A helical minibinder against a PLD phosphodiesterase domain

The surface this binder covers is a patch of strands, bordered by helices and loops, on a PLD phosphodiesterase domain-containing protein from Hydrogenothermaceae. The 63-residue binder lays two helices across it. Every structure and binding effect described here is a computational prediction, not a measurement.

Target sequence: MSKDKIMILSSGDILVEKGIISIESKLLEMLDQTEHDLYIMMYTVSSKPDNFWTKLEELLMKKIGVHFTLESSVKHSNKAIEILKKLDRYDNFNLYFHSGDSPLHAKLIVSDGKRAILGSANISGGGLVQNHEIAVYIEGDKAWTLKNIAKRLIKNL

Starting binder sequence: SIKEKLRQKYKEIMNTLENKVDNVIDEEGGNLSPEMKDELDQLVKDFRIETSKELDKVLELVK

Predicted complex (target, then binder):
Amino acid sequence: MSKDKIMILSSGDILVEKGIISIESKLLEMLDQTEHDLYIMMYTVSSKPDNFWTKLEELLMKKIGVHFTLESSVKHSNKAIEILKKLDRYDNFNLYFHSGDSPLHAKLIVSDGKRAILGSANISGGGLVQNHEIAVYIEGDKAWTLKNIAKRLIKNL
Amino acid sequence: SIKEKLRQKYKEIMNTLENKVDNVIDEEGGNLSPEMKDELDQLVKDFRIETSKELDKVLELVK
């Protein structure tokens, strides 16, 4: 019997007002829980929400390894690129660019190989707060497997 | 409708997981142990079953 915890997260007013945990809230909680490493695979990012980027830098100051992958074929916000370049000055920040094409642009975040978010939302004010997005939160053995998937995808870049 | 939008977002999530798993299997080829391939296949099966149950609960909250 699986011991994994799986739940649906959402953004936007409708589901959050009905008690579904927000994607932003769970993401920030995951960053606070991270002790060893963080894998992030995104299609696009923006400079918002500020709390995400602040907490990410806090992890870097604690010497936590951060592996951040972005799609190279799309335009990213100039402000977000500036933030990523600033963070890339930390020895434990690893920035990767994926140059492939994917018809479905999954957003994967894995913390410590213990907890993960797989979703439709990019890290942006729209994706995490305003739009009606969903994501799946996983805690347990499936998160470890997702970390191994992320590592292998990075290796094959 | 909101329900249909959420179902489409869910399909995108599942298709993405399957595509990432397929990518690992294709890129690794024969270097991927049978045990790891089984683990990846099991991940997709379990994920689909369990998330489908959770999605149904969420969809009951909207009309």
């Amino acid at each position: 019997m699986s011991k994994d915890k799986i739940m649906i997260l959402s953004s936007g007013d409708i589901l959050v007002e009905k008690g579904i945990i927000s994607i932003e809230s769970k993401l920030l909680e995951m960053l606070d829980q991270t002790e060893h490493d963080l894998y992030i695979m995104m299609y696009t990012v923006s400079s918002k929400p500020d709390n995400f980027w602040t907490k990410l830098e806090e992890l870097l100051m604690k010497k936590i390894g951060v592996h951040f992958t972005l799609e190279s074929s799309v335009k990213h916000s100039n402000k977000a690129i500036e933030i990523l370049k600033k963070l890339d000055r930390y020895d434990n920040f690893n920035l990767y660019f994926h140059s492939g094409d994917s018809p479905l642009h999954a957003k994967l975040i894995v913390s410590d190989g213990k907890r993960a978010i797989l979703g439709s939302a990019n890290i942006s004010g729209g994706g995490l707060v305003q739009n009606h997005e969903i994501a799946v939160y996983i805690e347990g053995d499936k998160a470890w497997t997702l970390k191994n998937i992320a590592k292998r995808l990075i290796k094959n870049l | 409708s909101i329900k249909e939008k959420l179902r489409q977002k869910y399909k995108e999530i599942m298709n993405t997981l399957e595509n990432k798993v397929d990518n690992v299997i294709d890129e690794e080829g024969g270097n991927l142990s049978p045990e790891m391939k089984d683990e990846l296949d099991q991940l997709v099966k379990d994920f689909r079953i369990e998330t489908s149950k959770e999605l149904d609960k969420v969809l009951e909250l909207v009309k």

All mutations are in the binder, and each mutant is compared with the working design, the best so far.

The first mutant is K9R+D46S. In the first helix, K9 lies against target S120 and I134 and forms a salt bridge with target E133; in the second, D46 touches target K142. With K9R+D46S, the binder may well bind more avidly, by prediction, and this becomes the working design. R9 keeps the bridge, while S46 hardly reaches K142. Binder K5 now meets target H132, and binder K20 reaches target E71 and L108. Arginine's broad charged group may suit the acidic partner, but neither mutation is tested alone.

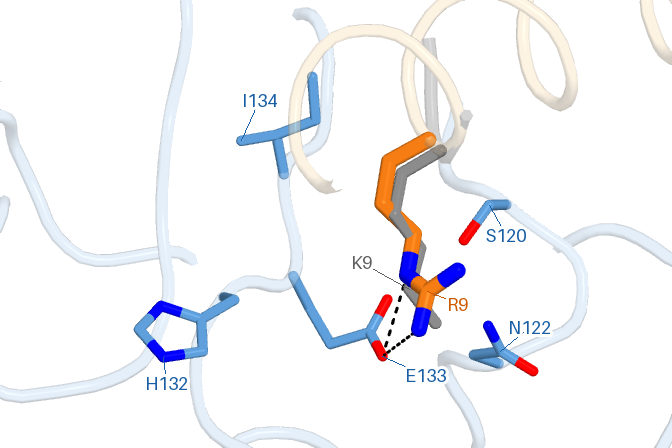
K9R near target S120, H132, E133 and I134, with the old side chain gray, the new one orange and target residues blue. These views use one predicted model apiece and draw its polar contacts as dashes; the text goes by what most predictions agree on, which may be fewer bonds.

E28Q alters a first-helix glutamate that rests on target R152 and pairs with its charge. For this variant, the predicted strength of binding shrinks. Q28 still hydrogen-bonds to R152, but the salt bridge is gone, as are binder K20's new contacts. A neutral amide seems a poorer partner for arginine than a carboxylate.

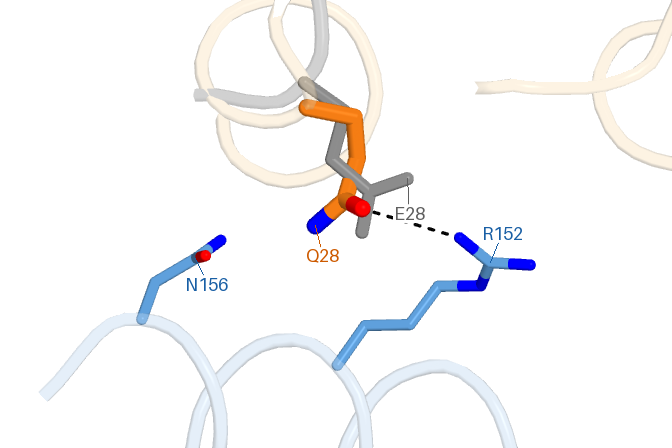
E28Q beside target R152 and N156.

L17S+V58L changes both helices: L17 sits on target L118, and V58 on target I8 and L15. Upon these mutations, the modelled complex forms far less readily, with no reliable placement of the binder. Serine may leave a hydrophobic gap, or leucine may crowd the space valine filled; the two effects cannot be separated.

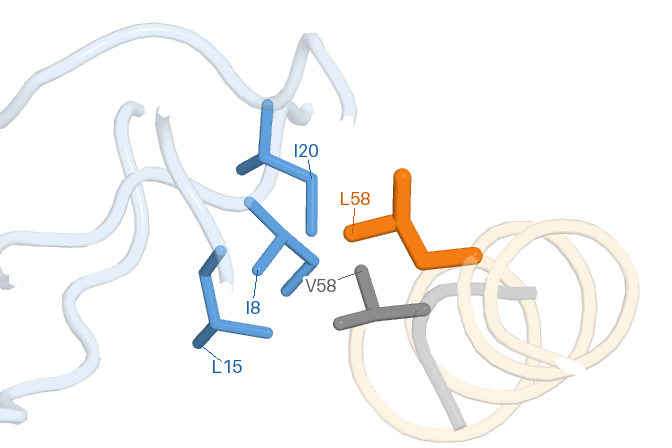
V58L among target I8, L15 and I20.

L61M lies at the end of the second helix, where L61 touches target K18 and I20 and makes a backbone hydrogen bond to K18. With L61M, the binder is expected to bind much as before, and the working design keeps leucine. M61 preserves the hydrogen bond and the I20 contact, though packing on K18 and binder K20's bridge to target E71 lapse. This edge apparently accepts either nonpolar side chain.

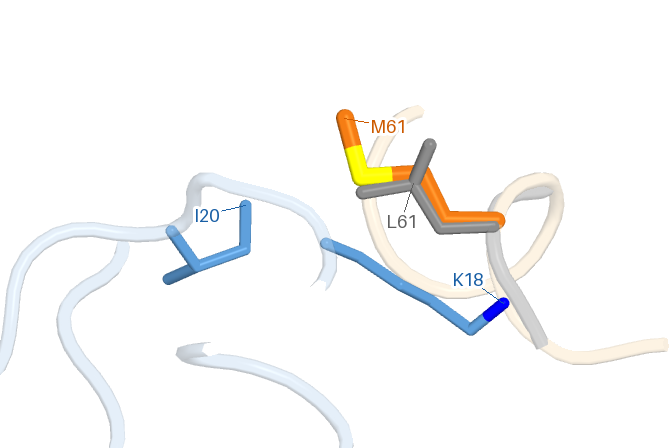
L61M with target K18 and I20.

M36Q replaces a second-helix methionine that leans on target R152. For the M36Q variant, computed binding strength falls sharply, and no convincing arrangement emerges. Arginine has a hydrocarbon stem beneath its charge, which methionine may cover better than a polar amide can, although that contact hardly explains so large a loss.

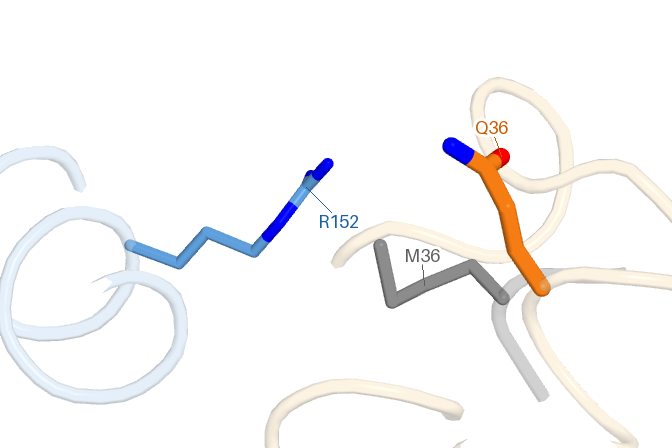
M36Q next to target R152.

I2W sits at the start of the first helix, where isoleucine touches target H132. Upon I2W, the complex is predicted to form much less readily. W2 reaches both I14 and H132 of the target, yet binder R9 loses its packing on target E133, binder M36 leaves target R152, and binder K20's bridge disappears. The bulky ring may nudge the whole binder, gaining local contact at the expense of the wider fit.

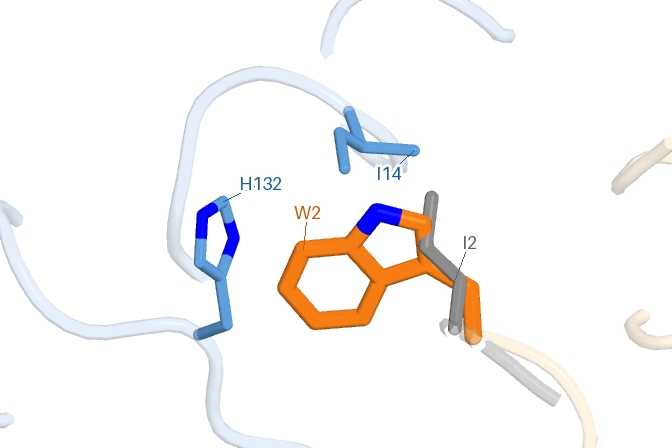
I2W against target I14 and H132.

F47Q changes a phenylalanine in the middle of the second helix that contacts target L118, V136, I138 and K142. With F47Q, the binder may well bind far less avidly, as the prediction finds no dependable position for it. The nonpolar strand residues here offer an amide little to bond with, and probably need the ring's broad cover.

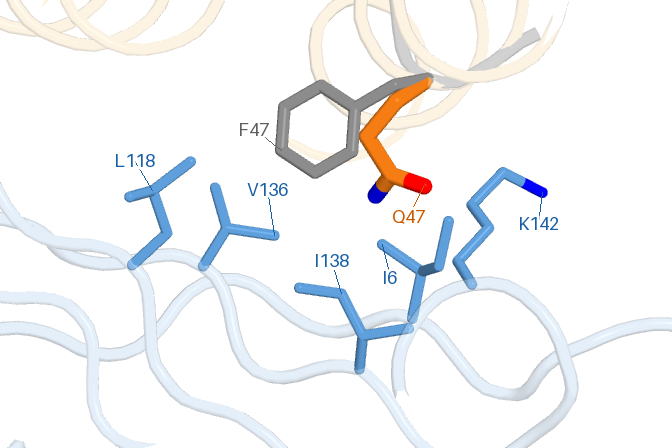
F47Q, overlaid on the earlier design's pose, with target I6, L118, V136, I138 and K142.

T51K lies one turn further along, where threonine fits against target I6 and V136. For this mutant, predicted affinity drops steeply. The binder sits differently, and K51 has no lasting contact with the target. A long, charged side chain probably cannot occupy this close, hydrophobic space.

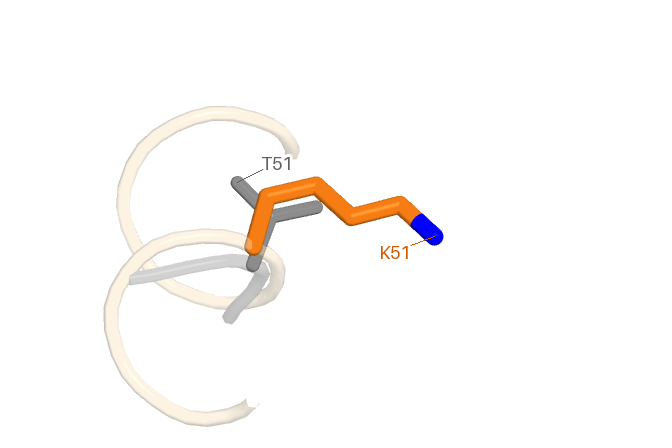
T51K, with the old binder overlaid on the new pose and no target residue near enough to draw.

E27R reverses a charge late in the first helix, where E27 touches target N156. Upon E27R, the modelled complex forms more readily, and the mutation joins the working design. R27 still rests on N156, and binder N23 gains contact with target L153. Nearby target D101 might favor a positive charge, but no salt bridge to it appears, so the reason is uncertain. Binder K20's bridge to target E71 is lost here too, suggesting that it is dispensable.

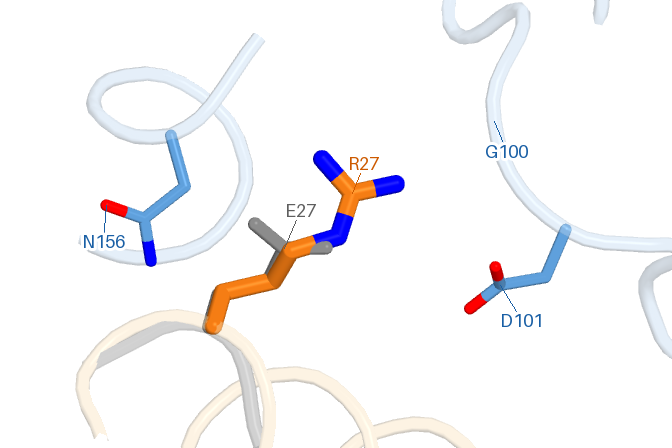
E27R near target G100, D101 and N156.

E50N concerns a second-helix glutamate that touches target I6 and bridges to target K142, while lying close to the like charge of target D4. With E50N, the binder is expected to bind far less avidly. N50 keeps only the I6 contact; binder F47 also loses its packing on K142, and binder E39 its packing on target T145. The salt bridge seems to be worth more than any relief from repulsion.

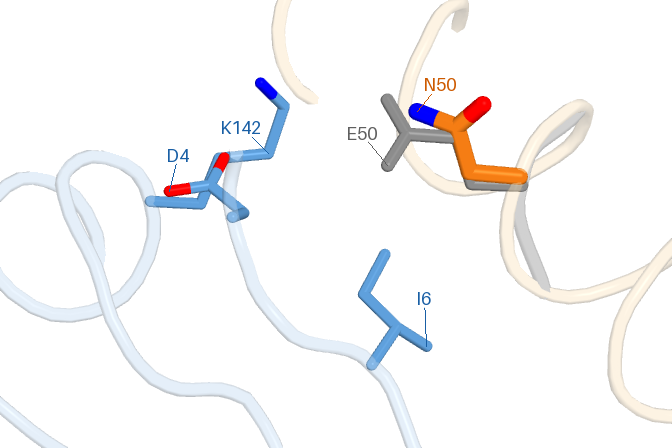
E50N among target D4, I6 and K142.

L43N replaces a second-helix leucine lying on K142 and T145 of a target helix. For the L43N variant, the computed strength of binding declines. N43 hydrogen-bonds to T145, and binder S46 to K142, but binder E39 gives up its own bond to T145, while binder K20 leaves target L108 and binder M36 leaves target R152. New hydrogen bonds, which must compete with water, apparently do not repay the lost nonpolar packing.

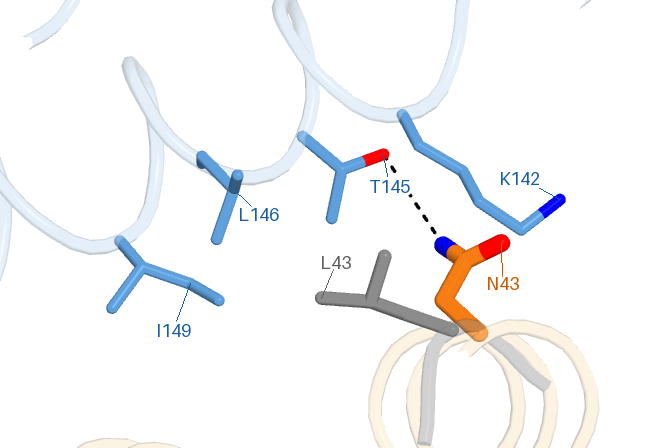
L43N beside target K142, T145, L146 and I149.

E28Q+F47E revisits two positions. E28 pairs with target R152 and now also hydrogen-bonds to target N156, while F47 covers target L118, V136, I138 and K142. Upon this change, the complex is predicted to form far less readily, without any trustworthy arrangement. Burying a carboxylate among hydrophobic residues is probably costly, though E28Q, already unfavorable alone, may contribute.

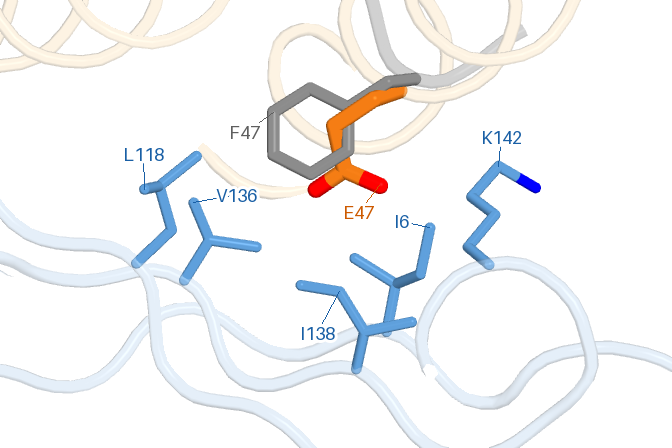
F47E, overlaid on the earlier design's pose, with target I6, L118, V136, I138 and K142.

N15Y+L32Y alters peripheral residues: N15 in the first helix grazes target L104, and L32 in the connecting loop grazes target R152. With both tyrosines, the binder may well bind much less avidly in the model. Y15 settles on L104, whereas Y32 finds no steady partner. Binder K20, V24 and R27 gain contacts, but binder N23 loses target L153 and binder E28 its packing on R152. These mixed changes do not clearly explain the loss or single out either mutation.

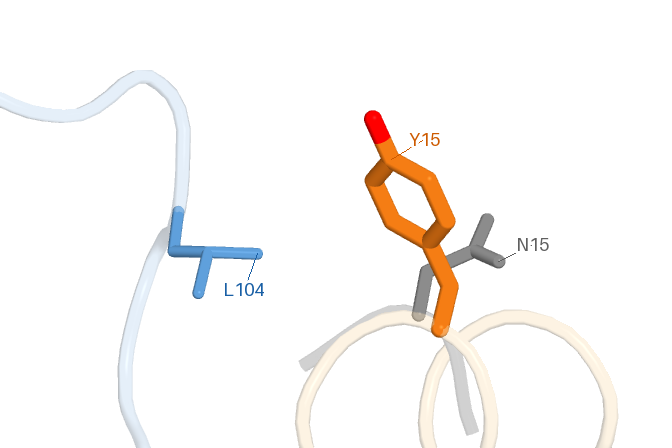
N15Y beside target L104.

I2M+M36Q changes I2, now touching target I14 and H132, together with M36, which lies on target R152. For this variant, predicted binding strength shrinks greatly, and the binder cannot be placed with confidence. M36Q did the same alone, so little can be learned about methionine at position 2.

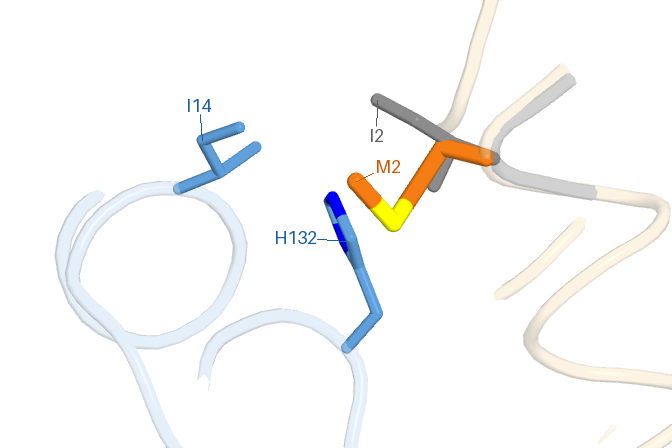
I2M, overlaid on the earlier design's pose, with target I14 and H132.

L43P+F47H replaces neighbors on the second helix: L43 on target K142 and T145, and F47 on the hydrophobic strands and K142. Upon these mutations, the modelled complex forms much less readily and has no well-defined geometry. Proline tends to break a helix, and histidine is smaller and more polar than phenylalanine; either could be responsible.

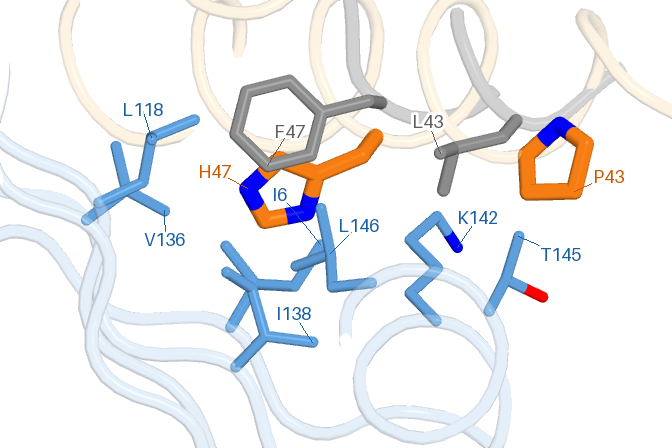
L43P+F47H, overlaid on the earlier design's pose, with target I6, L118, V136, I138, K142, T145 and L146.

K20M+L43F changes K20, which lies against target L108 and L153, and L43, on target K142 and T145. With K20M+L43F, the binder is expected to bind more avidly, and both mutations are kept. M20 adds target A106 to its contacts, and F43 extends to target L146 and I149. Binder T16 and R27 gain hydrogen bonds to the target backbone, although binder E39 leaves T145 and binder E50 leaves target I6. Both new side chains plausibly cover hydrophobic surface better, but their separate contributions are unknown.

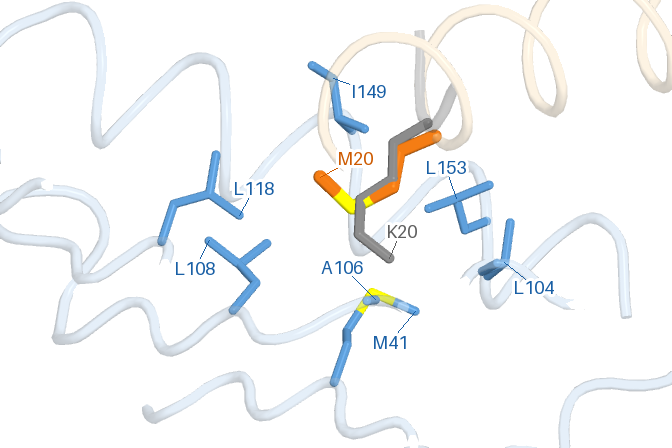
K20M among target M41, L104, A106, L108, L118, I149 and L153.

The best design overall is therefore K9R+K20M+E27R+L43F+D46S, which has a confidently modelled interface and is predicted to bind far better than the starting binder.

Final binder sequence: SIKEKLRQRYKEIMNTLENMVDNVIDREGGNLSPEMKDELDQFVKSFRIETSKELDKVLELVK

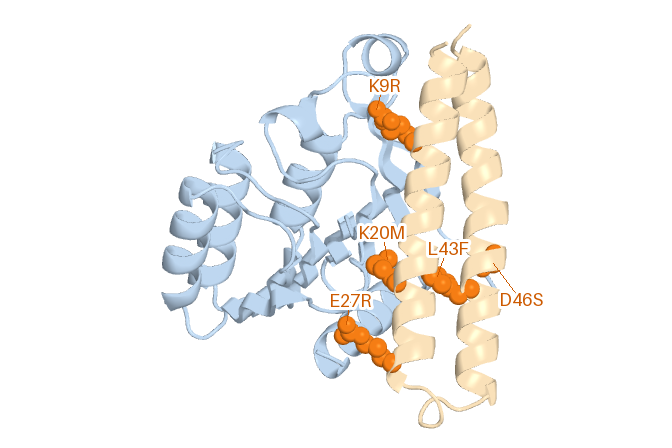
The final complex, with the target pale blue, the binder pale orange and side chains that differ from the start as orange spheres.

The predictions favor a hydrophobic center with well-matched charges around it. On the binder, that means phenylalanine at 47 and compact threonine at 51 over the target's strands, and methionine at 36 against target R152. Methionine at 20 and phenylalanine at 43 are favored as a pair. Binder I13, L17 and V58 complete the nonpolar face, though none is varied alone. At the rim, the predictions favor binder glutamates at 28 and 50, facing target R152 and K142, arginine at 27, and a positive residue at 9 facing target E133. Position 61 takes leucine or methionine. They disfavor polar or charged replacements in the center, neutralizing either of those glutamates, and added bulk in the form of tryptophan at 2 or paired tyrosines at 15 and 32.